Side-chain preferences of a nanobody directed at a DUF5655 domain

An arginine near the end of a helix, flanked by a glutamate and a tryptophan, marks the site considered here on a DUF5655 domain-containing protein from Oscillospiraceae. The site also takes in a second helix and nearby loops and strands.

The target sequence is: MTKSLESLRLAEAFFAERPELLSTVRAFLTEAWERWPETEVVTQKSQVTLRGPRPFCALSTHIRFPRMPGPCYVTLSLFLPRSLPDLRGGMAVEPYPGRWANHLPLFHPADLDTQLWGWVAEAQAFRNIKT

The starting binder, a nanobody, is: QLQLVESGGGLVQAGGSLRLSCTASGSANQMGWFRQGPGKEREFVAVIFIRTGRTYYVDSVKGRFTISRDNAKNTLYLQMNSLKSEDTAVYYCAAKGRGPRGKGYWGKGTRVTVSS

A model of the two together, with the target as the first chain:
């Protein structure tokens, strides 16, 4: 079993009690690996984290948005030195000066569009190249 | 150790064009451009992923800037068209080495000044 297959299995197990999210999670992870084959996917207690030298994004279920209380989305968190202008009903938080977590909902694989991958790539580049 | 050497900066009028170059001394899995304007922090401009050829840009430069790479020469380019005064900055070439935890590297930068 390759490391990529084991990482995917663990990430899917993280979401096993929310099987309605698996198509979106799988679509995100498989496309992220196609775009950035060296990306590590690490399943943690509260989230599934994507990283190179540093974490650049994460998938979770514990971050919810007040105006979208329903159970039918996975939350994508993008780690950037700026807030993004439109998070599709999500929210941006600045836990430390100049360090933003940009949280947005993903309901379906169709949400994984060119704009989203541009944001993920910016987060990836920012976190991968910083010395 | 990967060395990155930028060139092509200069003074240009608003609406003009410049092409920046960056020659790398070795292989990288991704290369990109960042810039630092006067009194500002360094910001992302564009990145190219070497294996796939995919490119990504910050919104403020989309449609105006094009990142590309000459595989044979290990050289990264940034074609900057329709330049605006807000594009005035020191432009840094950057690269990430191979492997999931590969090191990040920066060039010394090349200055671009856009006059109105």
């Amino acid at each position: 079993m390759t490391k990529s297959l084991e990482s995917l299995r663990l990430a899917e197990a993280f979401f096993a009690e929310r099987p309605e999210l698996l198509s979106t999670v799988r679509a995100f992870l498989t496309e992220a690996w196609e775009r950035w084959p060296e990306t590590e996917v690490v399943t943690q207690k509260s989230q599934v984290t994507l990283r190179g030298p540093r974490p650049f994004c994460a998938l979770s279920t514990h971050i919810r948005f007040p105006r979208m209380p329903g159970p039918c989305y996975v939350t994508l968190s993008l780690f950037l030195p700026r807030s993004l202008p439109d998070l599709r009903g999500g929210m941006a938080v600045e836990p430390y000066p100049g360090r933003w977590a940009n949280h947005l909902p993903l309901f379906h694989p169709a949400d994984l569009d060119t704009q989203l991958w541009g944001w993920v790539a910016e987060a990836q580049a920012f976190r991968n190249i910083k010395t | 150790q990967l060395q990155l050497v930028e060139s092509g900066g200069g003074l240009v009028q608003a609406g003009g064009s410049l092409r920046l170059s960056c020659t790398a001394s070795g292989s990288a899995n991704q290369m990109g451009w960042f810039r630092q304007g006067p009194g500002k922090e360094r910001e992302f401009v564009a990145v190219i992923f070497i294996r796939t050829g995919r490119t990504y840009y910050v919104d403020s430069v989309k449609g105006r800037f094009t990142i590309s790479r000459d595989n044979a020469k290990n050289t990264l380019y940034l074609q900057m068209n329709s330049l605006k005064s807000e594009d005035t900055a020191v432009y840094y070439c950057a690269a990430k080495g191979r492997g999931p935890r590969g090191k990040g590297y920066w060039g010394k930068g090349t200055r671009v000044t856009v006059s109105s």

Residues are numbered sequentially along each chain, without an antibody scheme. All structures and binding outcomes are computed rather than measured. Each step is compared with the baseline, the best design up to that point, and its substitutions are carried forward only where stated.

The binder bearing Q30T is predicted to underperform the baseline by a wide margin. Its original Gln30 hydrogen-bonds to target Gln124 and Asn128, whereas the variant cannot be placed reliably on the target. Threonine is plausibly too short to reach these partners.

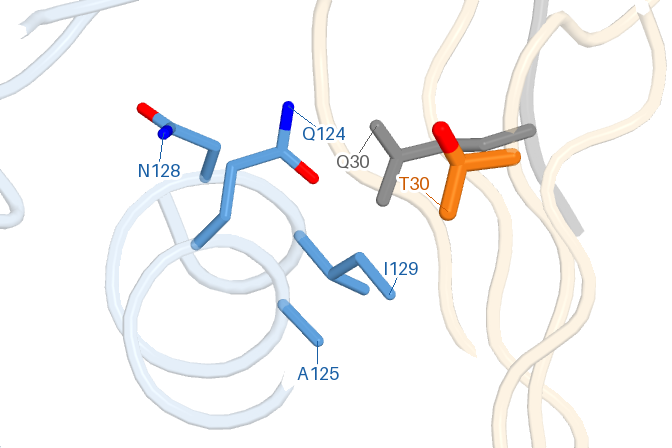
Q30T is shown with the old side chain in gray, the new one in orange and target Gln124, Ala125, Asn128 and Ile129 in blue. Dashes in these pictures mark polar contacts in a single prediction; some don't hold up in repeat predictions, and the text doesn't count them.

Per the model, R54I probably impairs recognition severely. Binder Arg54 rests against target Arg35 despite their shared charge, and isoleucine leaves no dependable complex. Arginines can stack their flat guanidinium groups, an arrangement that a branched hydrocarbon presumably cannot replace.

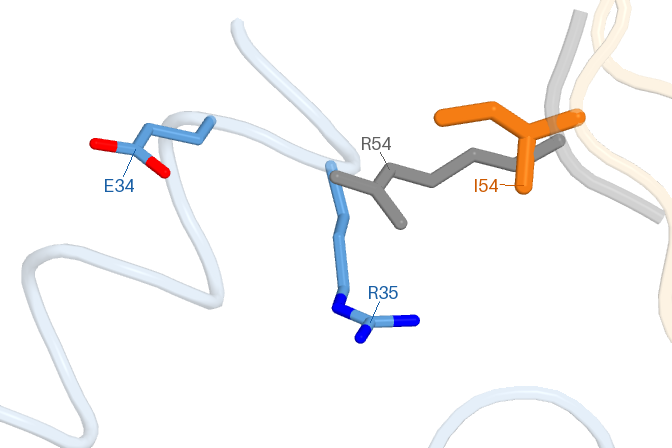
R54I is shown beside target Glu34 and Arg35.

The next step combines Y56F and Y105R, and the predicted outcome for binding is a steep decline. Binder Tyr56 hydrogen-bonds to target Arg35 and lies against Trp36 and Ala121, while binder Tyr105 only grazes target Ile129. The variant has no well-defined placement, and this step cannot separate the lost hydroxyl from the added charge.

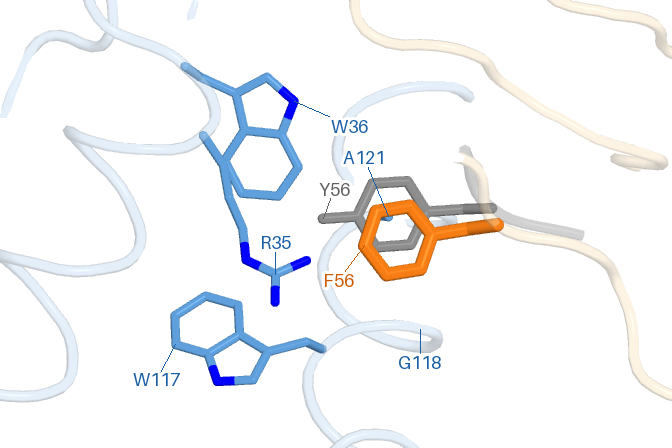
Y56F is shown among target Arg35, Trp36, Trp117 and Ala121.

Judged against the baseline, the F49V variant's modelled hold on the target is firmer. Binder Phe49 presses on target Trp36 and Gln124, whereas valine merely brushes Arg35 and Trp36. Binder Phe34 gains contact with target Ala125, although binder Gln30 loses its bond to target Asn128 and binder Trp106 its packing against target Ile129. Removing the bulky ring may let the surfaces settle more comfortably. F49V enters the baseline.

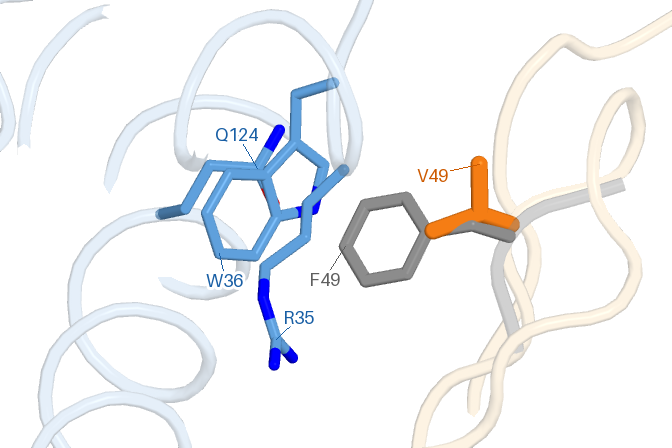
F49V is shown with target Arg35, Trp36 and Gln124.

The binder bearing P100I is expected to underperform the baseline. Binder Pro100 sits against target Glu40, and isoleucine reaches Glu38 as well. However, the salt bridges from binder Lys96 and Arg101 to target Glu38 and Glu40, respectively, disappear, as does the lysine's contact with target Pro53. Proline may hold the loop in a shape that aligns these charges.

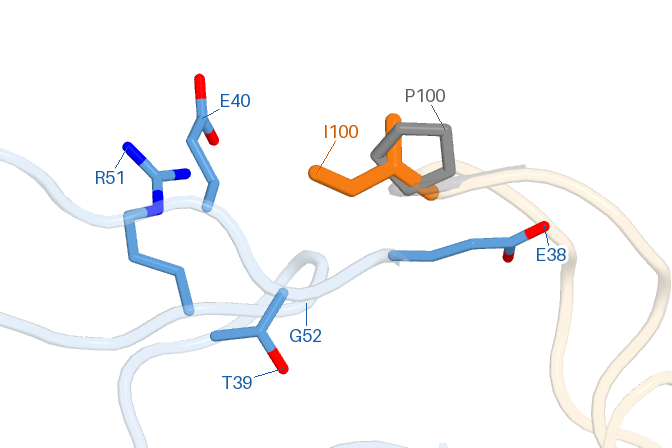
P100I is shown near target Glu38, Glu40 and Arg51.

According to the model, G102Y probably harms recognition greatly. Binder Gly102 lightly touches target Pro53 and Asn128, and with tyrosine no convincing complex emerges. The loop may need glycine's small size or its freedom to adopt unusual backbone angles.

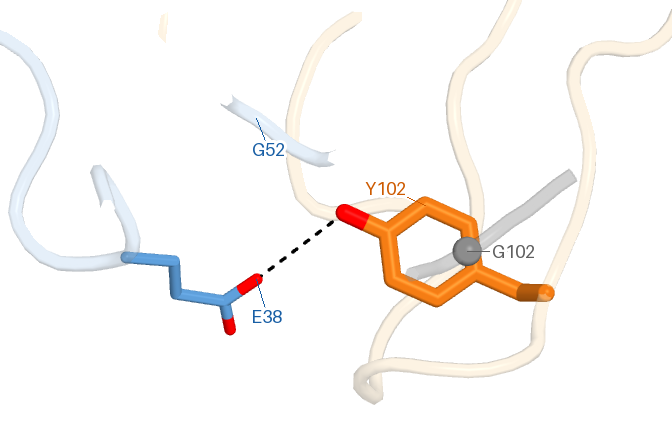
G102Y is shown beside target Glu38 and Gly52.

The substitution R101G is made, and predicted binding falls sharply. Binder Arg101 forms a salt bridge with target Glu40, although it lies near the like charge of target Arg51. Glycine leaves the binder's placement uncertain, suggesting that the bridge outweighs any repulsion.

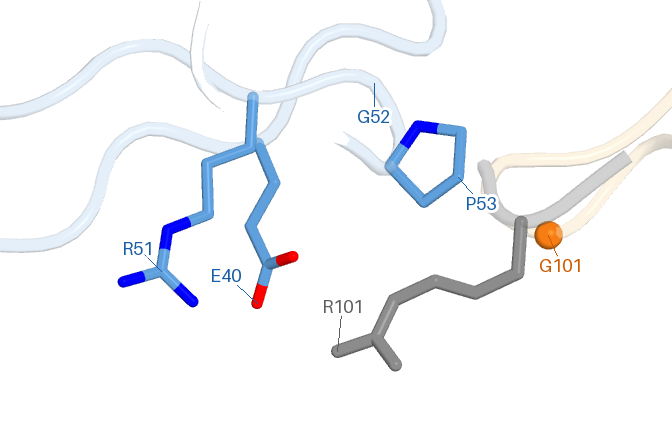
R101G is shown with target Glu40, Arg51, Gly52 and Pro53.

Relative to the baseline, the R98Y variant's computed hold is firmer. Both side chains only skim target Glu38, so direct contacts do not explain the gain. Elsewhere, binder Trp106 again rests on target Ile129, while binder Asn29 loses its hydrogen bond to target Glu38 and binder Arg51 its contact with target Pro37. R98Y joins F49V in the baseline.

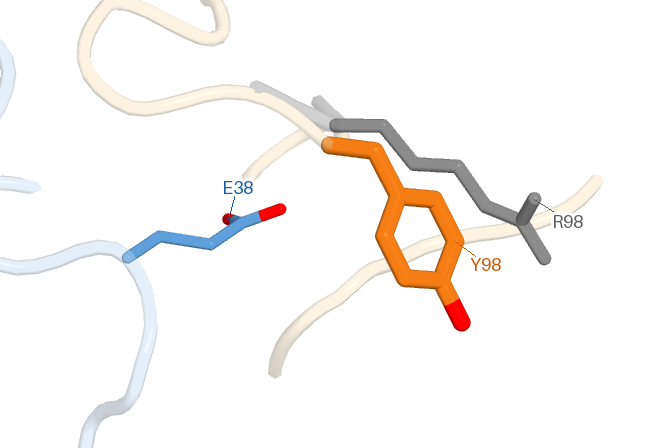
R98Y is shown next to target Glu38.

The binder bearing Y56R and G99H is predicted to fall far short of the baseline. Beforehand, binder Tyr56 bonds to target Arg35 and fits against Trp36 and Ala121, and binder Gly99 makes a backbone hydrogen bond to target Glu38. Afterwards no reliable arrangement is found. Either a positive charge near target Arg35 or extra bulk in the loop could be responsible.

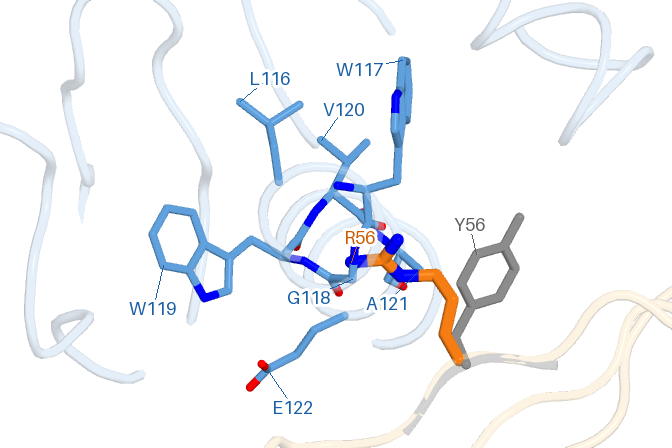
Y56R is shown near target Trp117, Ala121 and Glu122, with the variant laid onto the earlier design's pose.

Per the model, P100N probably impairs recognition substantially. The proline's packing against target Glu40 gives way to glancing contacts with Glu38, Glu40, Gly52 and Pro53. Asparagine appears to supply neither the ring's nonpolar surface nor its restraint on the backbone.

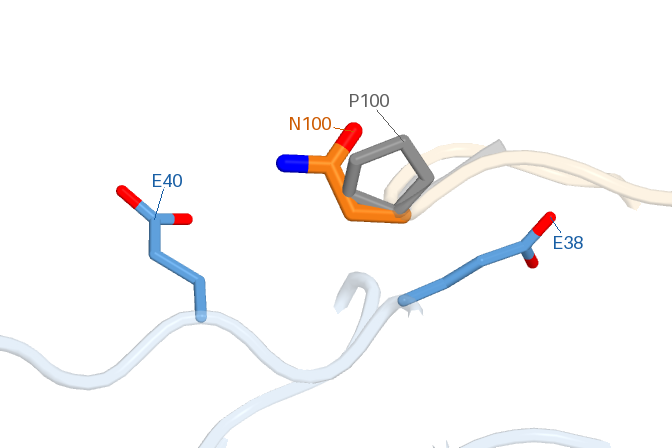
P100N is shown with target Glu38 and Glu40.

R54K and A94M are introduced together, and the computed outcome is a large decline. Lysine still lies against target Arg35 but lacks the salt bridge that binder Arg54 makes to target Glu34 in this baseline. Methionine turns a marginal contact with target Ile129 into packing, and binder Asn29 and Arg51 recover their earlier contacts. The missing bridge is a plausible cause, but crowding by methionine cannot be excluded.

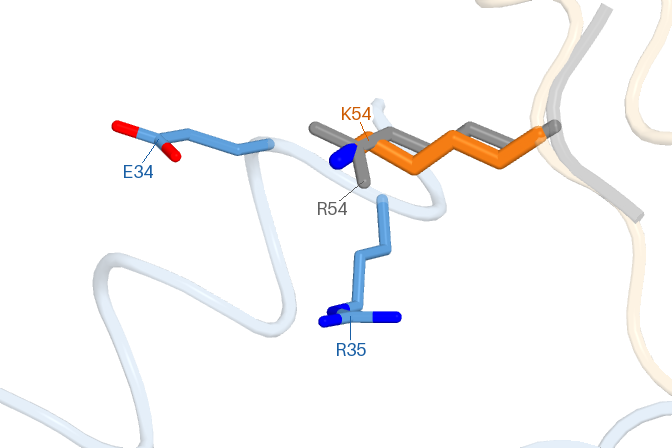
R54K is shown beside target Glu34 and Arg35.

Judged against the baseline, the P100F variant's predicted hold is much looser. Phenylalanine keeps the contact with target Glu40 and extends to Gly52 and Pro53. Yet binder Lys96 loses its salt bridge to target Glu38, and binder Phe34 and Val47 lose their packing on target Phe126 and Ala125, respectively. Since aliphatic, polar and aromatic replacements all fare worse, proline's backbone geometry is the likely asset.

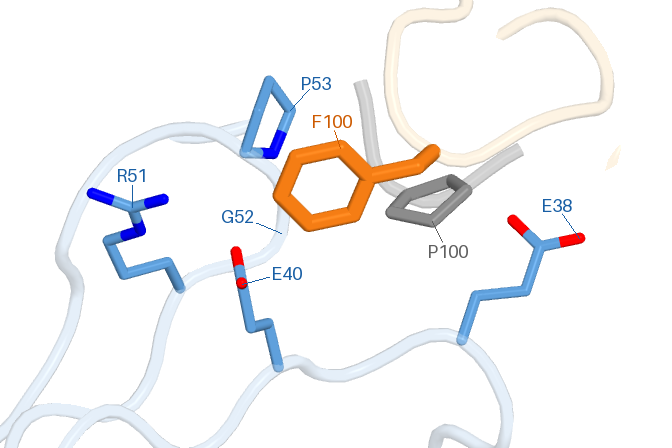
P100F is shown among target Glu38, Glu40, Gly52 and Pro53.

The binder bearing Y105M is expected to underperform the baseline considerably. Tyrosine and methionine alike scarcely reach target Ile129, and binder Asn29 and Arg51 even regain contact with target Glu38 and Pro37. The contacts leave this loss unexplained.

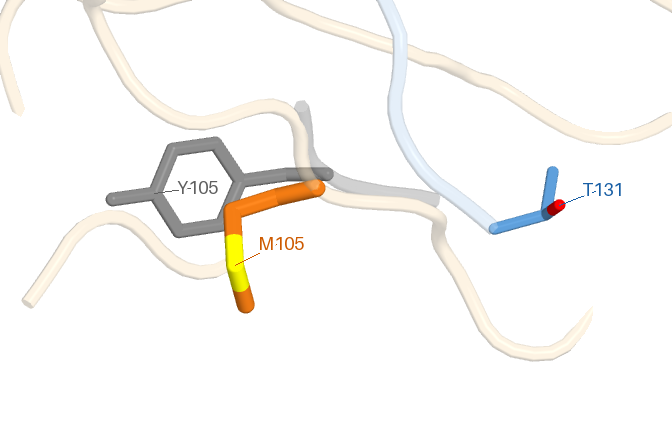
Y105M is shown near target Thr131.

In the model, R101E probably weakens recognition drastically. Binder Arg101 here pairs with target Glu40, hydrogen-bonds to the Gly52 backbone and leans on Pro53. Glutamate keeps no lasting contact, and binder Pro100 also comes away from target Glu40. Together with the glycine result, this points to the loss of arginine's interactions, perhaps compounded by repulsion between carboxylates.

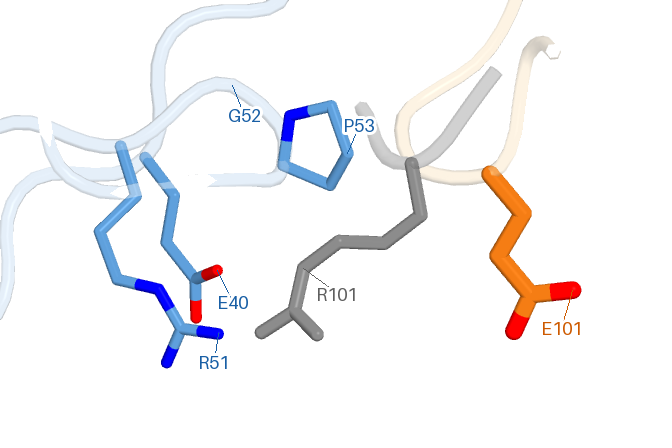
R101E is shown with target Glu40, Arg51, Gly52 and Pro53.

N29S and V49L are made in one step, and the predicted outcome is an improvement. Serine gives up the asparagine's faint contact with target Glu38, while leucine packs against target Arg35 and Trp36, which valine only brushes. Binder Gln30 gains contact with target Ile129, binder Arg51 bonds to the backbone of target Glu34, and binder Tyr56 trades target Trp36 for Trp117. The binder's Lys96 salt bridge and Val47 packing are lost. Leucine may fill the space without phenylalanine's rigid bulk, but neither substitution can be credited alone. Both enter the baseline.

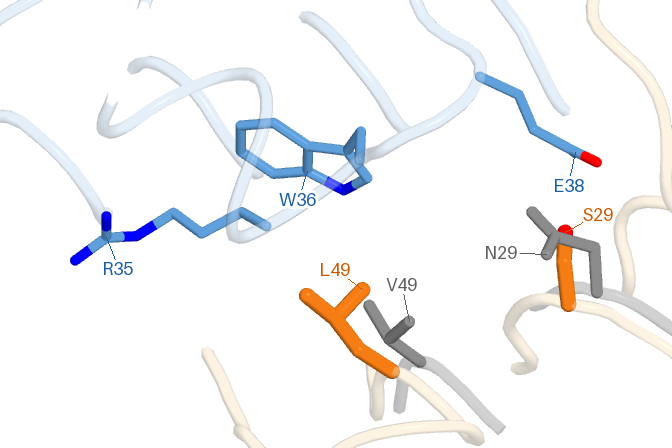
V49L and N29S are shown with target Arg35, Trp36 and Glu38.

Against this baseline, the G99A variant's modelled hold is neither appreciably firmer nor looser. The backbone hydrogen bond to target Glu38 disappears, while binder Arg101 gains packing against target Glu40 and Arg51, which may compensate. The baseline retains glycine.

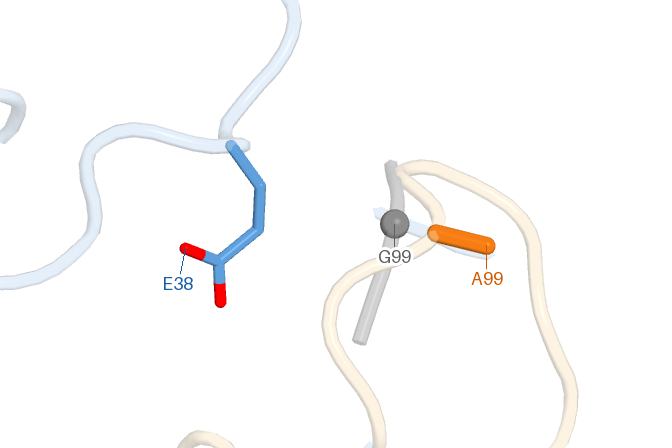
G99A is shown next to target Glu38.

The binder bearing Y56F alone is predicted to perform far below the baseline. Binder Tyr56 bonds to target Arg35 and rests on Trp117 and Ala121, whereas phenylalanine yields no trustworthy complex. Only the hydroxyl is removed, which implicates its hydrogen bond and could also account for the earlier result with Y56F and Y105R.

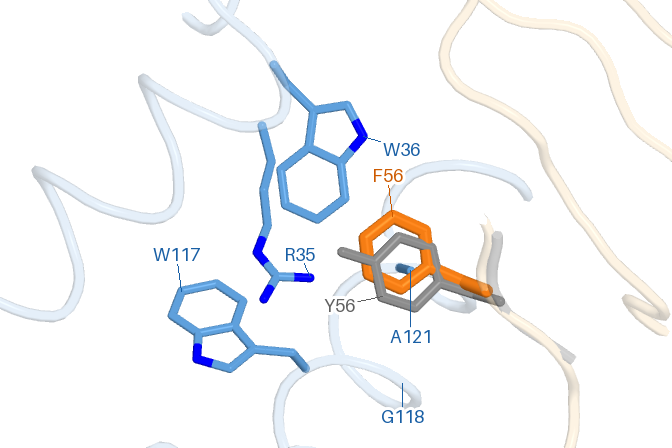
Y56F is shown among target Arg35, Trp36, Trp117 and Ala121.

Per the model, Q30Y probably impairs recognition severely. Tyrosine preserves the hydrogen bond to target Gln124 and the contact with Ile129, and adds packing against Trp36 and Gln124. Binder Lys96 even regains its salt bridge to target Glu38. These contacts do not explain the decline, although the threonine and tyrosine results together suggest that glutamine's length and slender shape matter.

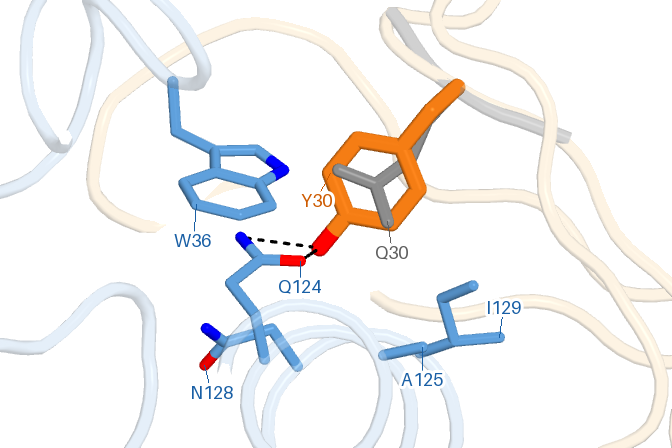
Q30Y is shown with target Trp36, Gln124, Asn128 and Ile129.

The best design overall differs from the start by N29S, F49L and R98Y. Its interface is modelled with confidence, and its predicted binding is far better than that of the starting nanobody.

Its sequence is: QLQLVESGGGLVQAGGSLRLSCTASGSASQMGWFRQGPGKEREFVAVILIRTGRTYYVDSVKGRFTISRDNAKNTLYLQMNSLKSEDTAVYYCAAKGYGPRGKGYWGKGTRVTVSS

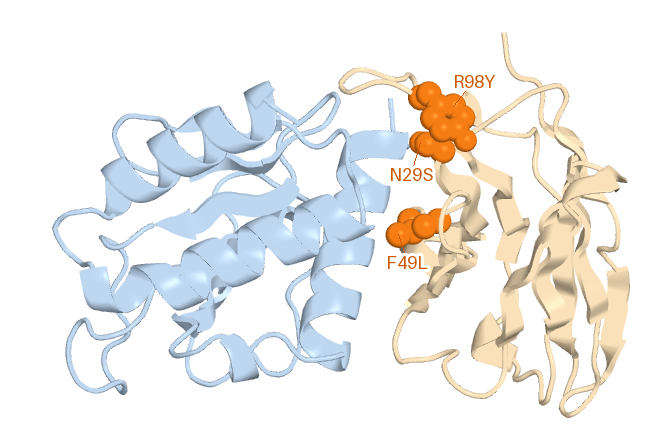
The whole final complex is shown with the target in pale blue, the binder in pale orange and the side chains that differ from the start as orange spheres.

Around target Arg35, the predictions favor a binder with tyrosine at position 56, whose hydroxyl bonds to that residue, and arginine at 54, which lies against it while pairing with target Glu34. An aliphatic side chain suits binder position 49, where valine surpasses phenylalanine and leucine, accompanied by Ser29, does better still. Along the target helix from Ala121 to Ile129, they favor glutamine at binder position 30, while binder Phe34, Phe44 and Trp106 supply aromatic packing that no step varies. Opposite target Glu40, they favor a binder loop with a rigid Pro100, a positive Arg101 and a small Gly102. Tyrosine is preferred at binder positions 98 and 105 for reasons the contacts do not reveal, and alanine is tolerated at 99. The predictions argue against removing the binder's Tyr56 hydroxyl, replacing its Arg54 or Pro100, neutralizing or reversing its charge at 101, or placing aromatic bulk at 30, 100 or 102, even where it adds contact with the target.